The target was an ABM domain-containing protein from Actinomycetota.

Target sequence: MAELQVIARHTIAEGKENETLALYPMLAEASRAEPGNVAFEVYQQVGDPRRVMIYERYASRDAFDAHRETPHFKELVLGQIVPRLADRVVESFDVAD

Starting minibinder sequence: MTFRQIKRIAEYYLKKFGIKDDDDAIKLATLYLTIDFDNEGISEKDFRRLVVKETKKFLAAKQ

All structures and effects on binding described here are a prediction model's plausible estimates, and none was measured.

The first candidate carried K7Y in helix 1 of the binder, and its predicted affinity was lower than that of the starting design. The lysine had rested against target A86, whereas with tyrosine the binder could not be placed on the target with confidence. A rigid ring may fit this spot less well than a flexible chain. The starting design remained the template, the best design so far and the basis for the next swap.

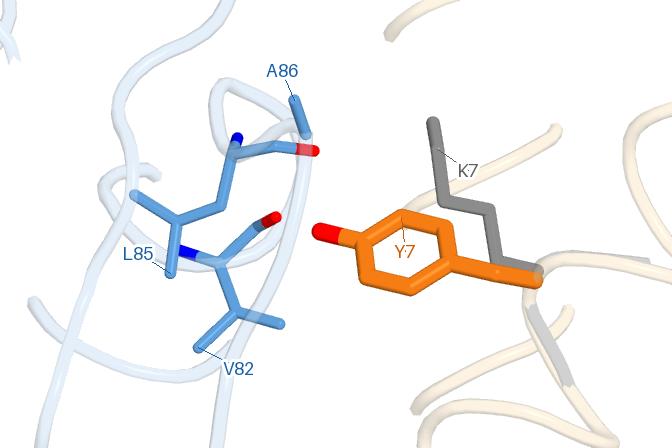
K7Y laid onto the template's pose near target V82, L85 and A86, with the old side chain in gray, the new one in orange and target residues in blue. Only one of the repeated predictions is pictured each time, with dashes for its possible hydrogen bonds; a bond that most other predictions lack is treated as absent in the text.

In helix 2, the swap F37L was computed to be unfavorable. The phenylalanine had lain against target R68, F73, K74 and L78, a patch that mixes hydrophobic and long charged side chains. The leucine candidate gave no reliable complex, which suggested that hydrophobicity alone could not replace a flat aromatic ring.

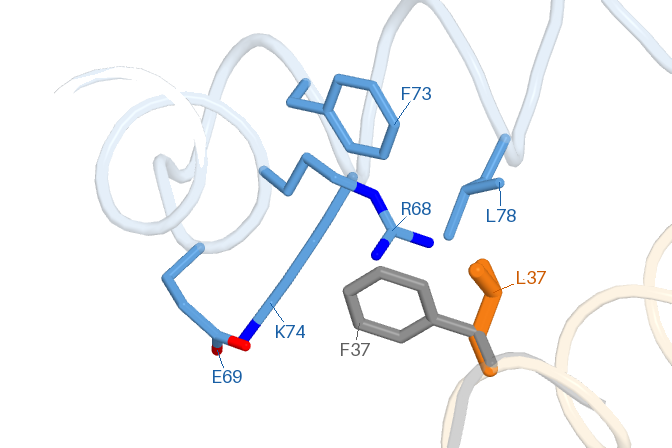
F37L overlaid on the template's pose, with target R68, E69, F73, K74 and L78.

E40W, in a binder loop, had a negative predicted effect. The glutamate had only grazed target R68, and with tryptophan the binding mode became uncertain. So marginal a contact explains little, although removing a negative charge near an arginine may have played a part.

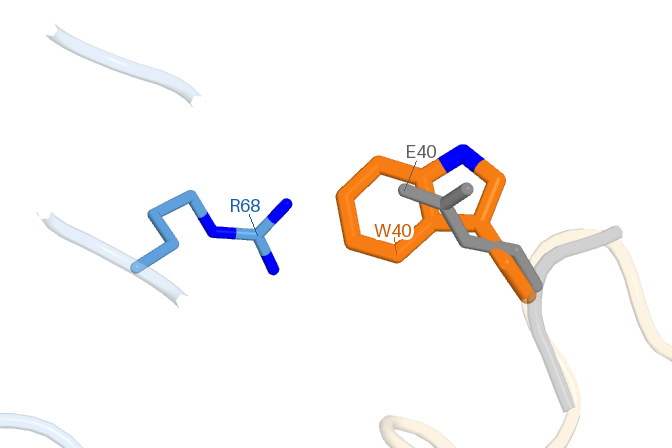
E40W superimposed on the template's pose beside target R68.

Reversing a charge in helix 1 with R4E was predicted to be harmful. Binder R4 had formed a salt bridge with target D87, and no dependable arrangement emerged for the glutamate candidate. Repulsion between neighboring carboxylates was a likely cause.

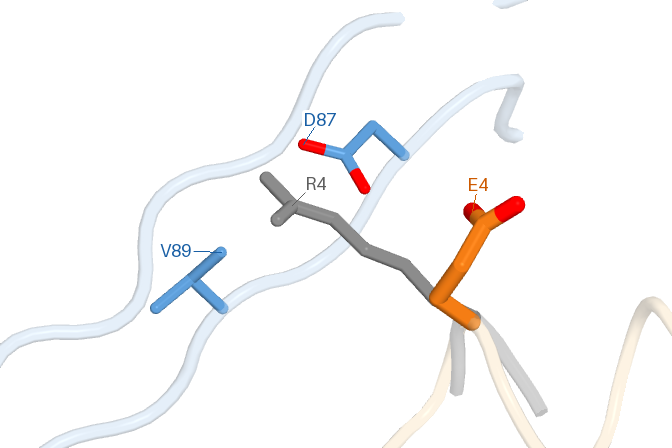
R4E shown with target D87 and V89.

Predicted affinity was lower with T30Y, in helix 2. The threonine had made a hydrogen bond to the backbone of target G79, while the tyrosine candidate had no trustworthy placement. Where a helix passes this close to the target's main chain, there is probably little room for a large ring.

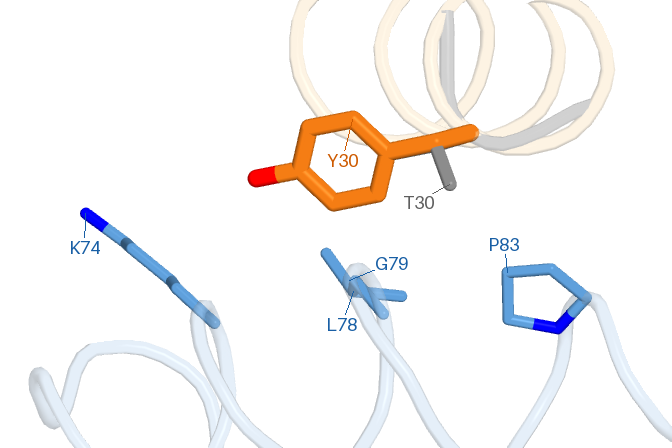
T30Y laid onto the template's pose among target K74, L78, G79 and P83.

The swap K7A shortened the helix 1 lysine to a methyl group and was computed to be unfavorable. In place of a complex with K7 against target A86, the prediction gave only an uncertain arrangement. Since both alanine and tyrosine fell short, the reach, flexibility or charge of lysine may have mattered.

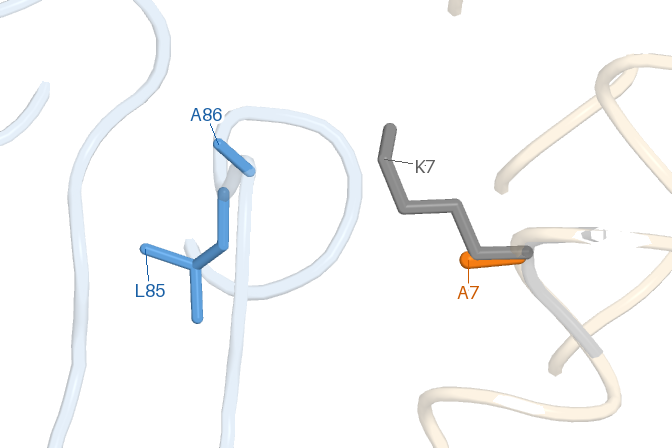
K7A overlaid on the template's pose next to target L85 and A86.

For F3Y, which added a hydroxyl to a ring in helix 1, the predicted effect was negative. Binder F3 had nestled among target V82, L85, A86, D87 and R88, but the tyrosine candidate could not be positioned reliably. In such close surroundings, the hydroxyl may have lacked either space or a hydrogen-bonding partner.

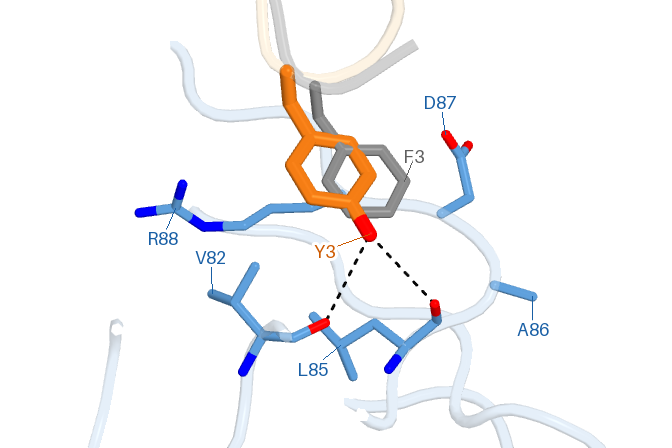
F3Y surrounded by target V82, L85, A86, D87 and R88.

With F37H in helix 2, predicted affinity was much higher. Histidine kept the packing against target R68, F73 and L78, gave up that against K74, and added hydrogen bonds to the backbone of R68 and the side chains of R68 and E69. Binder T30 also settled against target G79. A compact ring with polar nitrogens appeared to suit this partly hydrophobic, partly polar patch better than phenylalanine or leucine. This candidate became the template.

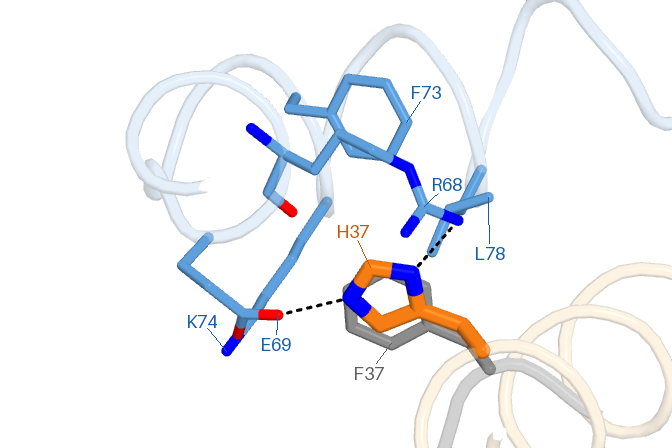
F37H with target R68, E69, F73, K74 and L78.

F3Y was repeated on the template containing H37 and was predicted to be very harmful. Phenylalanine had again been seated against target V82 and the stretch from L85 to R88, and tyrosine again left the complex in doubt. The improvement in helix 2 evidently did not make the hydroxyl acceptable in helix 1.

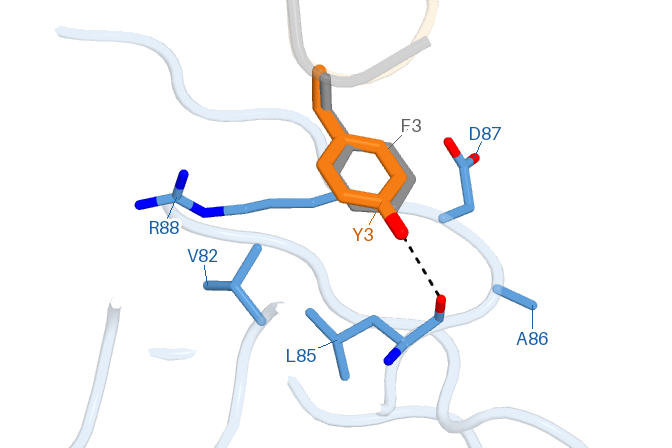
F3Y in the H37 background, with target V82 and L85 through R88.

Enlarging a hydrophobic residue of helix 2 with L33F was computed to be favorable. Leucine had touched target V82 and P83, whereas phenylalanine leaned on V82 alone, and binder K7 gained a hydrogen bond to the backbone of target L85. The broader ring may have covered the valine better or subtly altered how the binder sat. The swap was carried forward.

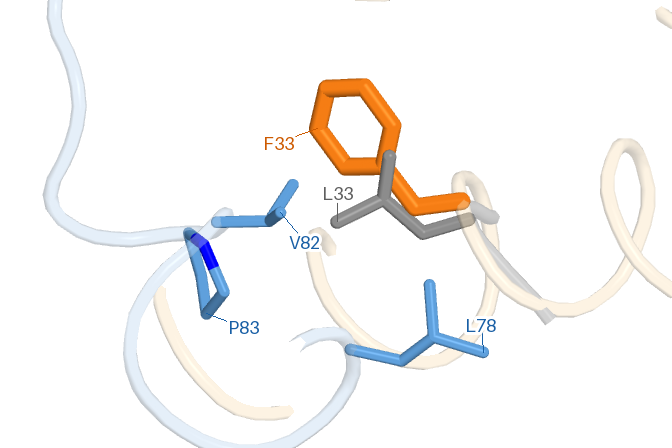
L33F near target L78, V82 and P83.

A29R, one turn earlier in the same helix, had a positive predicted effect. Arginine lay against target P83 as alanine had, without forming a salt bridge. Elsewhere, binder T30 gained a hydrogen bond to the backbone of target L78, and binder K7 lost its packing against target A86. The long aliphatic stem of arginine may have covered more of the proline, though the contacts did not settle the cause. R29 joined H37 and F33 in the template.

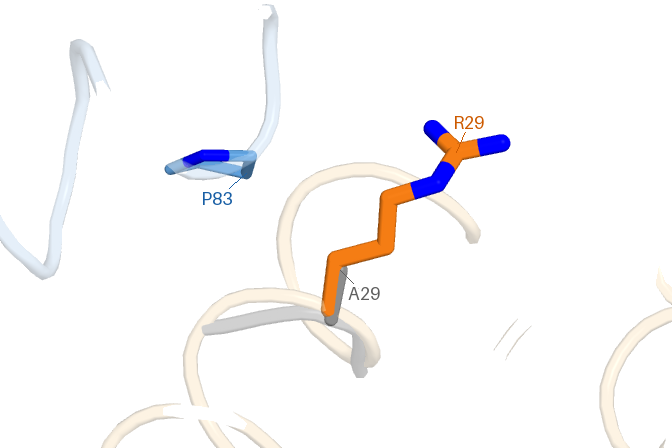
A29R beside target P83.

Trimming a carbon from helix 2 with I26V gave lower predicted affinity. Valine reached the same target loop residues as isoleucine, P83 and R84, so no lost partner accounted for the result. The smaller side chain presumably filled the space less fully, and I26 was retained.

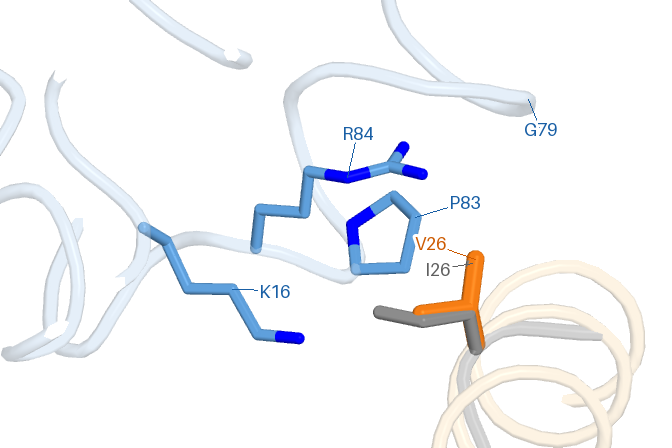
I26V with target K16, G79, P83 and R84.

The swap T30G removed a helix 2 side chain altogether and was predicted to be helpful. Threonine had pressed against target G79 and made hydrogen bonds to the backbone of L78 and G79, while glycine only brushed L78, G79 and P83. The gain came despite those lost bonds and the usual cost of glycine in a helix. Together with the tyrosine result, it suggested that clearance mattered more here than hydrogen bonding. G30 entered the template.

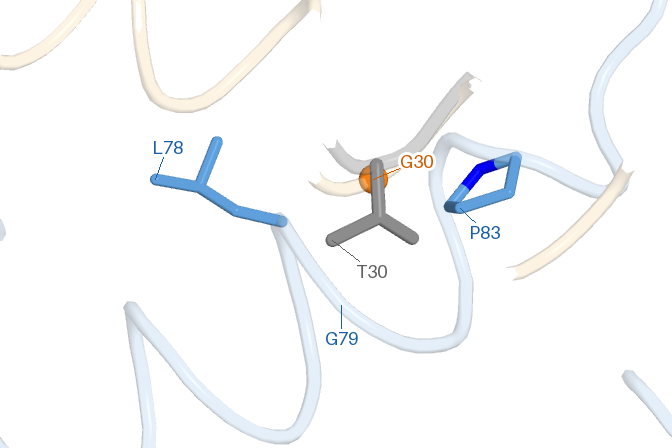
T30G facing target L78, G79 and P83.

Predicted affinity was essentially unchanged by G30S. Where glycine had made only glancing contact, serine formed a hydrogen bond to the backbone of target L78 and rested against G79 and P83. The site thus seemed to accept a small, unbranched side chain, with no net reward for the added bond. The template kept glycine.

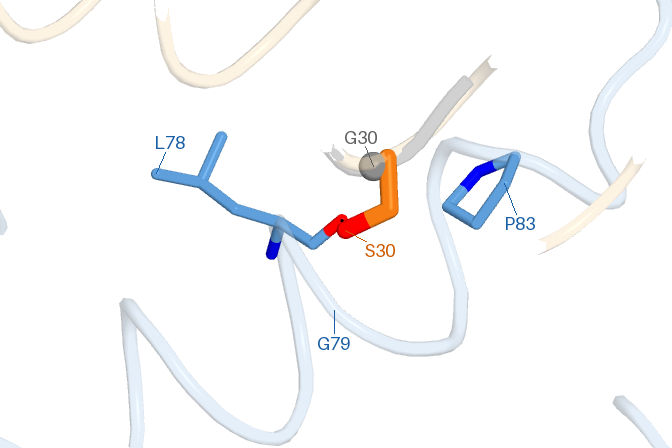
G30S facing target L78, G79 and P83.

The candidate with H37Y in helix 2 was computed to be unfavorable. In the current template, histidine bonded to the backbone of target R68 and lay against R68, F73 and L78. Tyrosine preserved all of this and added a hydrogen bond to target E69, so the contacts did not explain the decline. Its greater length may have been harder to accommodate, and H37 stayed.

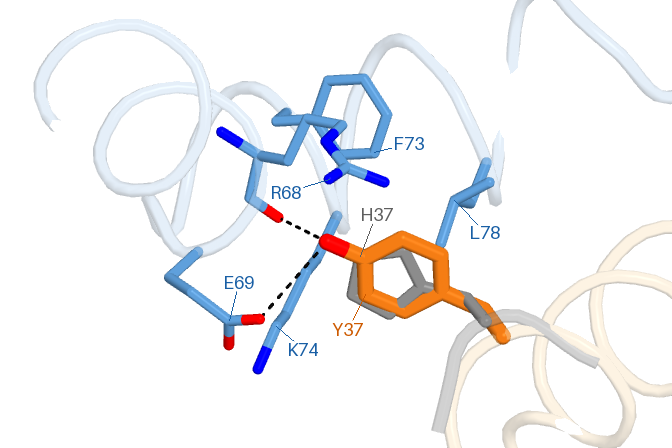
H37Y among target R68, E69, F73, K74 and L78.

In helix 1, the predicted effect of F3M was strongly negative. Methionine still met target L85, D87 and R88 but, unlike phenylalanine, missed V82 and A86. The salt bridge from binder R4 to target D87 also disappeared, as did the packing of binder I26 against target P83. These losses in both helices suggested that the rigid phenyl ring helped to seat the whole binder, and F3 was kept.

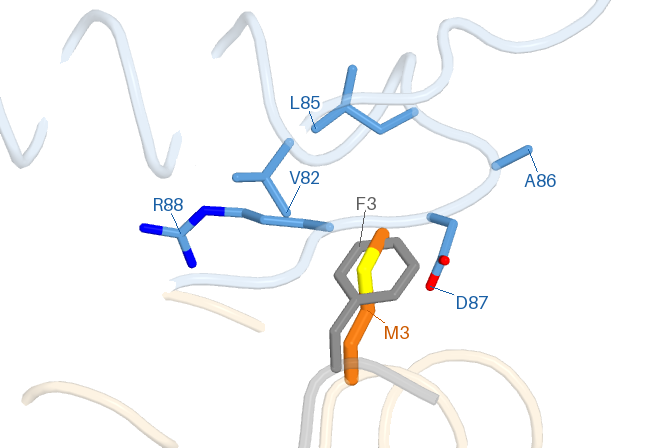
F3M with target V82, L85, A86, D87 and R88.

R4K, which preserved the positive charge at the neighboring position, was predicted to be harmless but brought no gain. The arginine's salt bridge with target D87 gave way to a faint contact from lysine, implying that the bridge contributed little on balance. The template was unchanged.

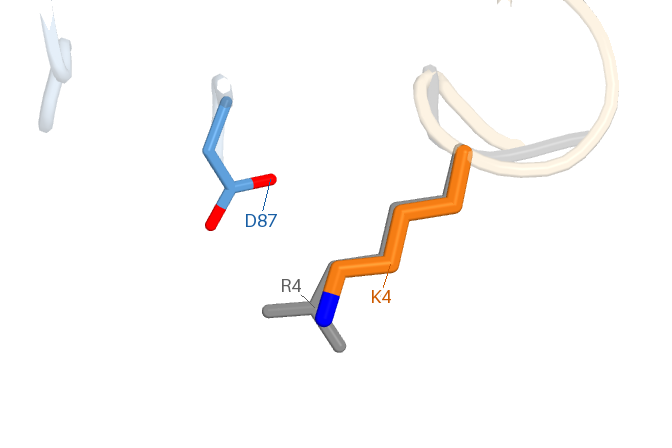
R4K next to target D87.

Removing that charge with R4N was computed to be neutral. Asparagine scarcely reached target D87, yet the candidate fared about as well as the template with its salt bridge. Ion pairs often repay little more than the cost of displacing water. Alongside R4K and the earlier R4E, this suggested that avoiding a negative charge mattered more than supplying a positive one. Arginine remained in place.

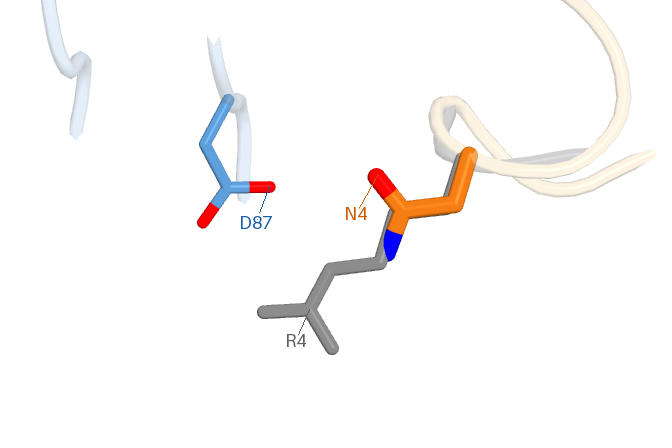
R4N next to target D87.

The best design overall combined A29R, T30G, L33F and F37H, all in helix 2. Its predicted affinity was much higher than that of the starting design, and its interface was modelled with confidence.

Final minibinder sequence: MTFRQIKRIAEYYLKKFGIKDDDDAIKLRGLYFTIDHDNEGISEKDFRRLVVKETKKFLAAKQ

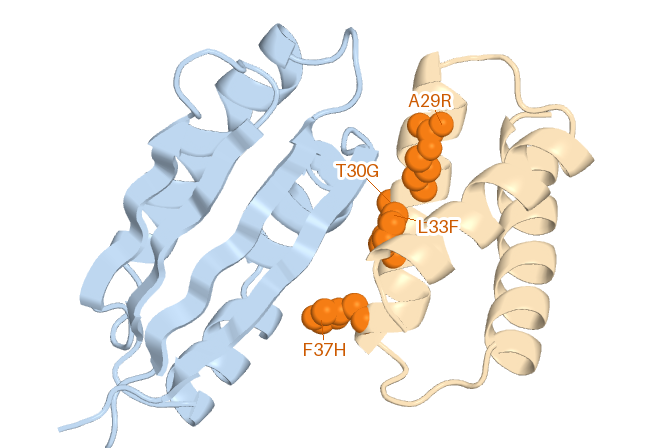
The whole final complex, with the target in pale blue, the binder in pale orange and the side chains that differ from the start as orange spheres.

The predictions favored a binder anchored by two different rings. Position 3 was best served by phenylalanine, set against target V82 and L85 through R88. Position 37 was best served by histidine, which combined packing against target R68, F73 and L78 with a hydrogen bond to the R68 backbone. Between these anchors, the target's V82, P83 and R84 were best covered by side chains with ample nonpolar surface: phenylalanine at binder position 33, the long arginine at 29 and isoleucine at 26. Position 30, close to the backbone of target L78 and G79, did best when small, as glycine or serine.

In the final model, binder K7 again lay against target A86, and binder R4 and D22 formed salt bridges with target D87 and K16, respectively. Position 4 also accepted lysine or asparagine, while D22 was never varied. The predictions disfavored tyrosine or methionine at 3, glutamate at 4, alanine or tyrosine at 7, a shorter side chain at 26, bulk at 30 and tryptophan at 40, and at 37 they placed leucine, phenylalanine and tyrosine below histidine. Across these candidates, a side chain's size and shape appeared to be a better guide to predicted affinity than added hydrogen bonds alone.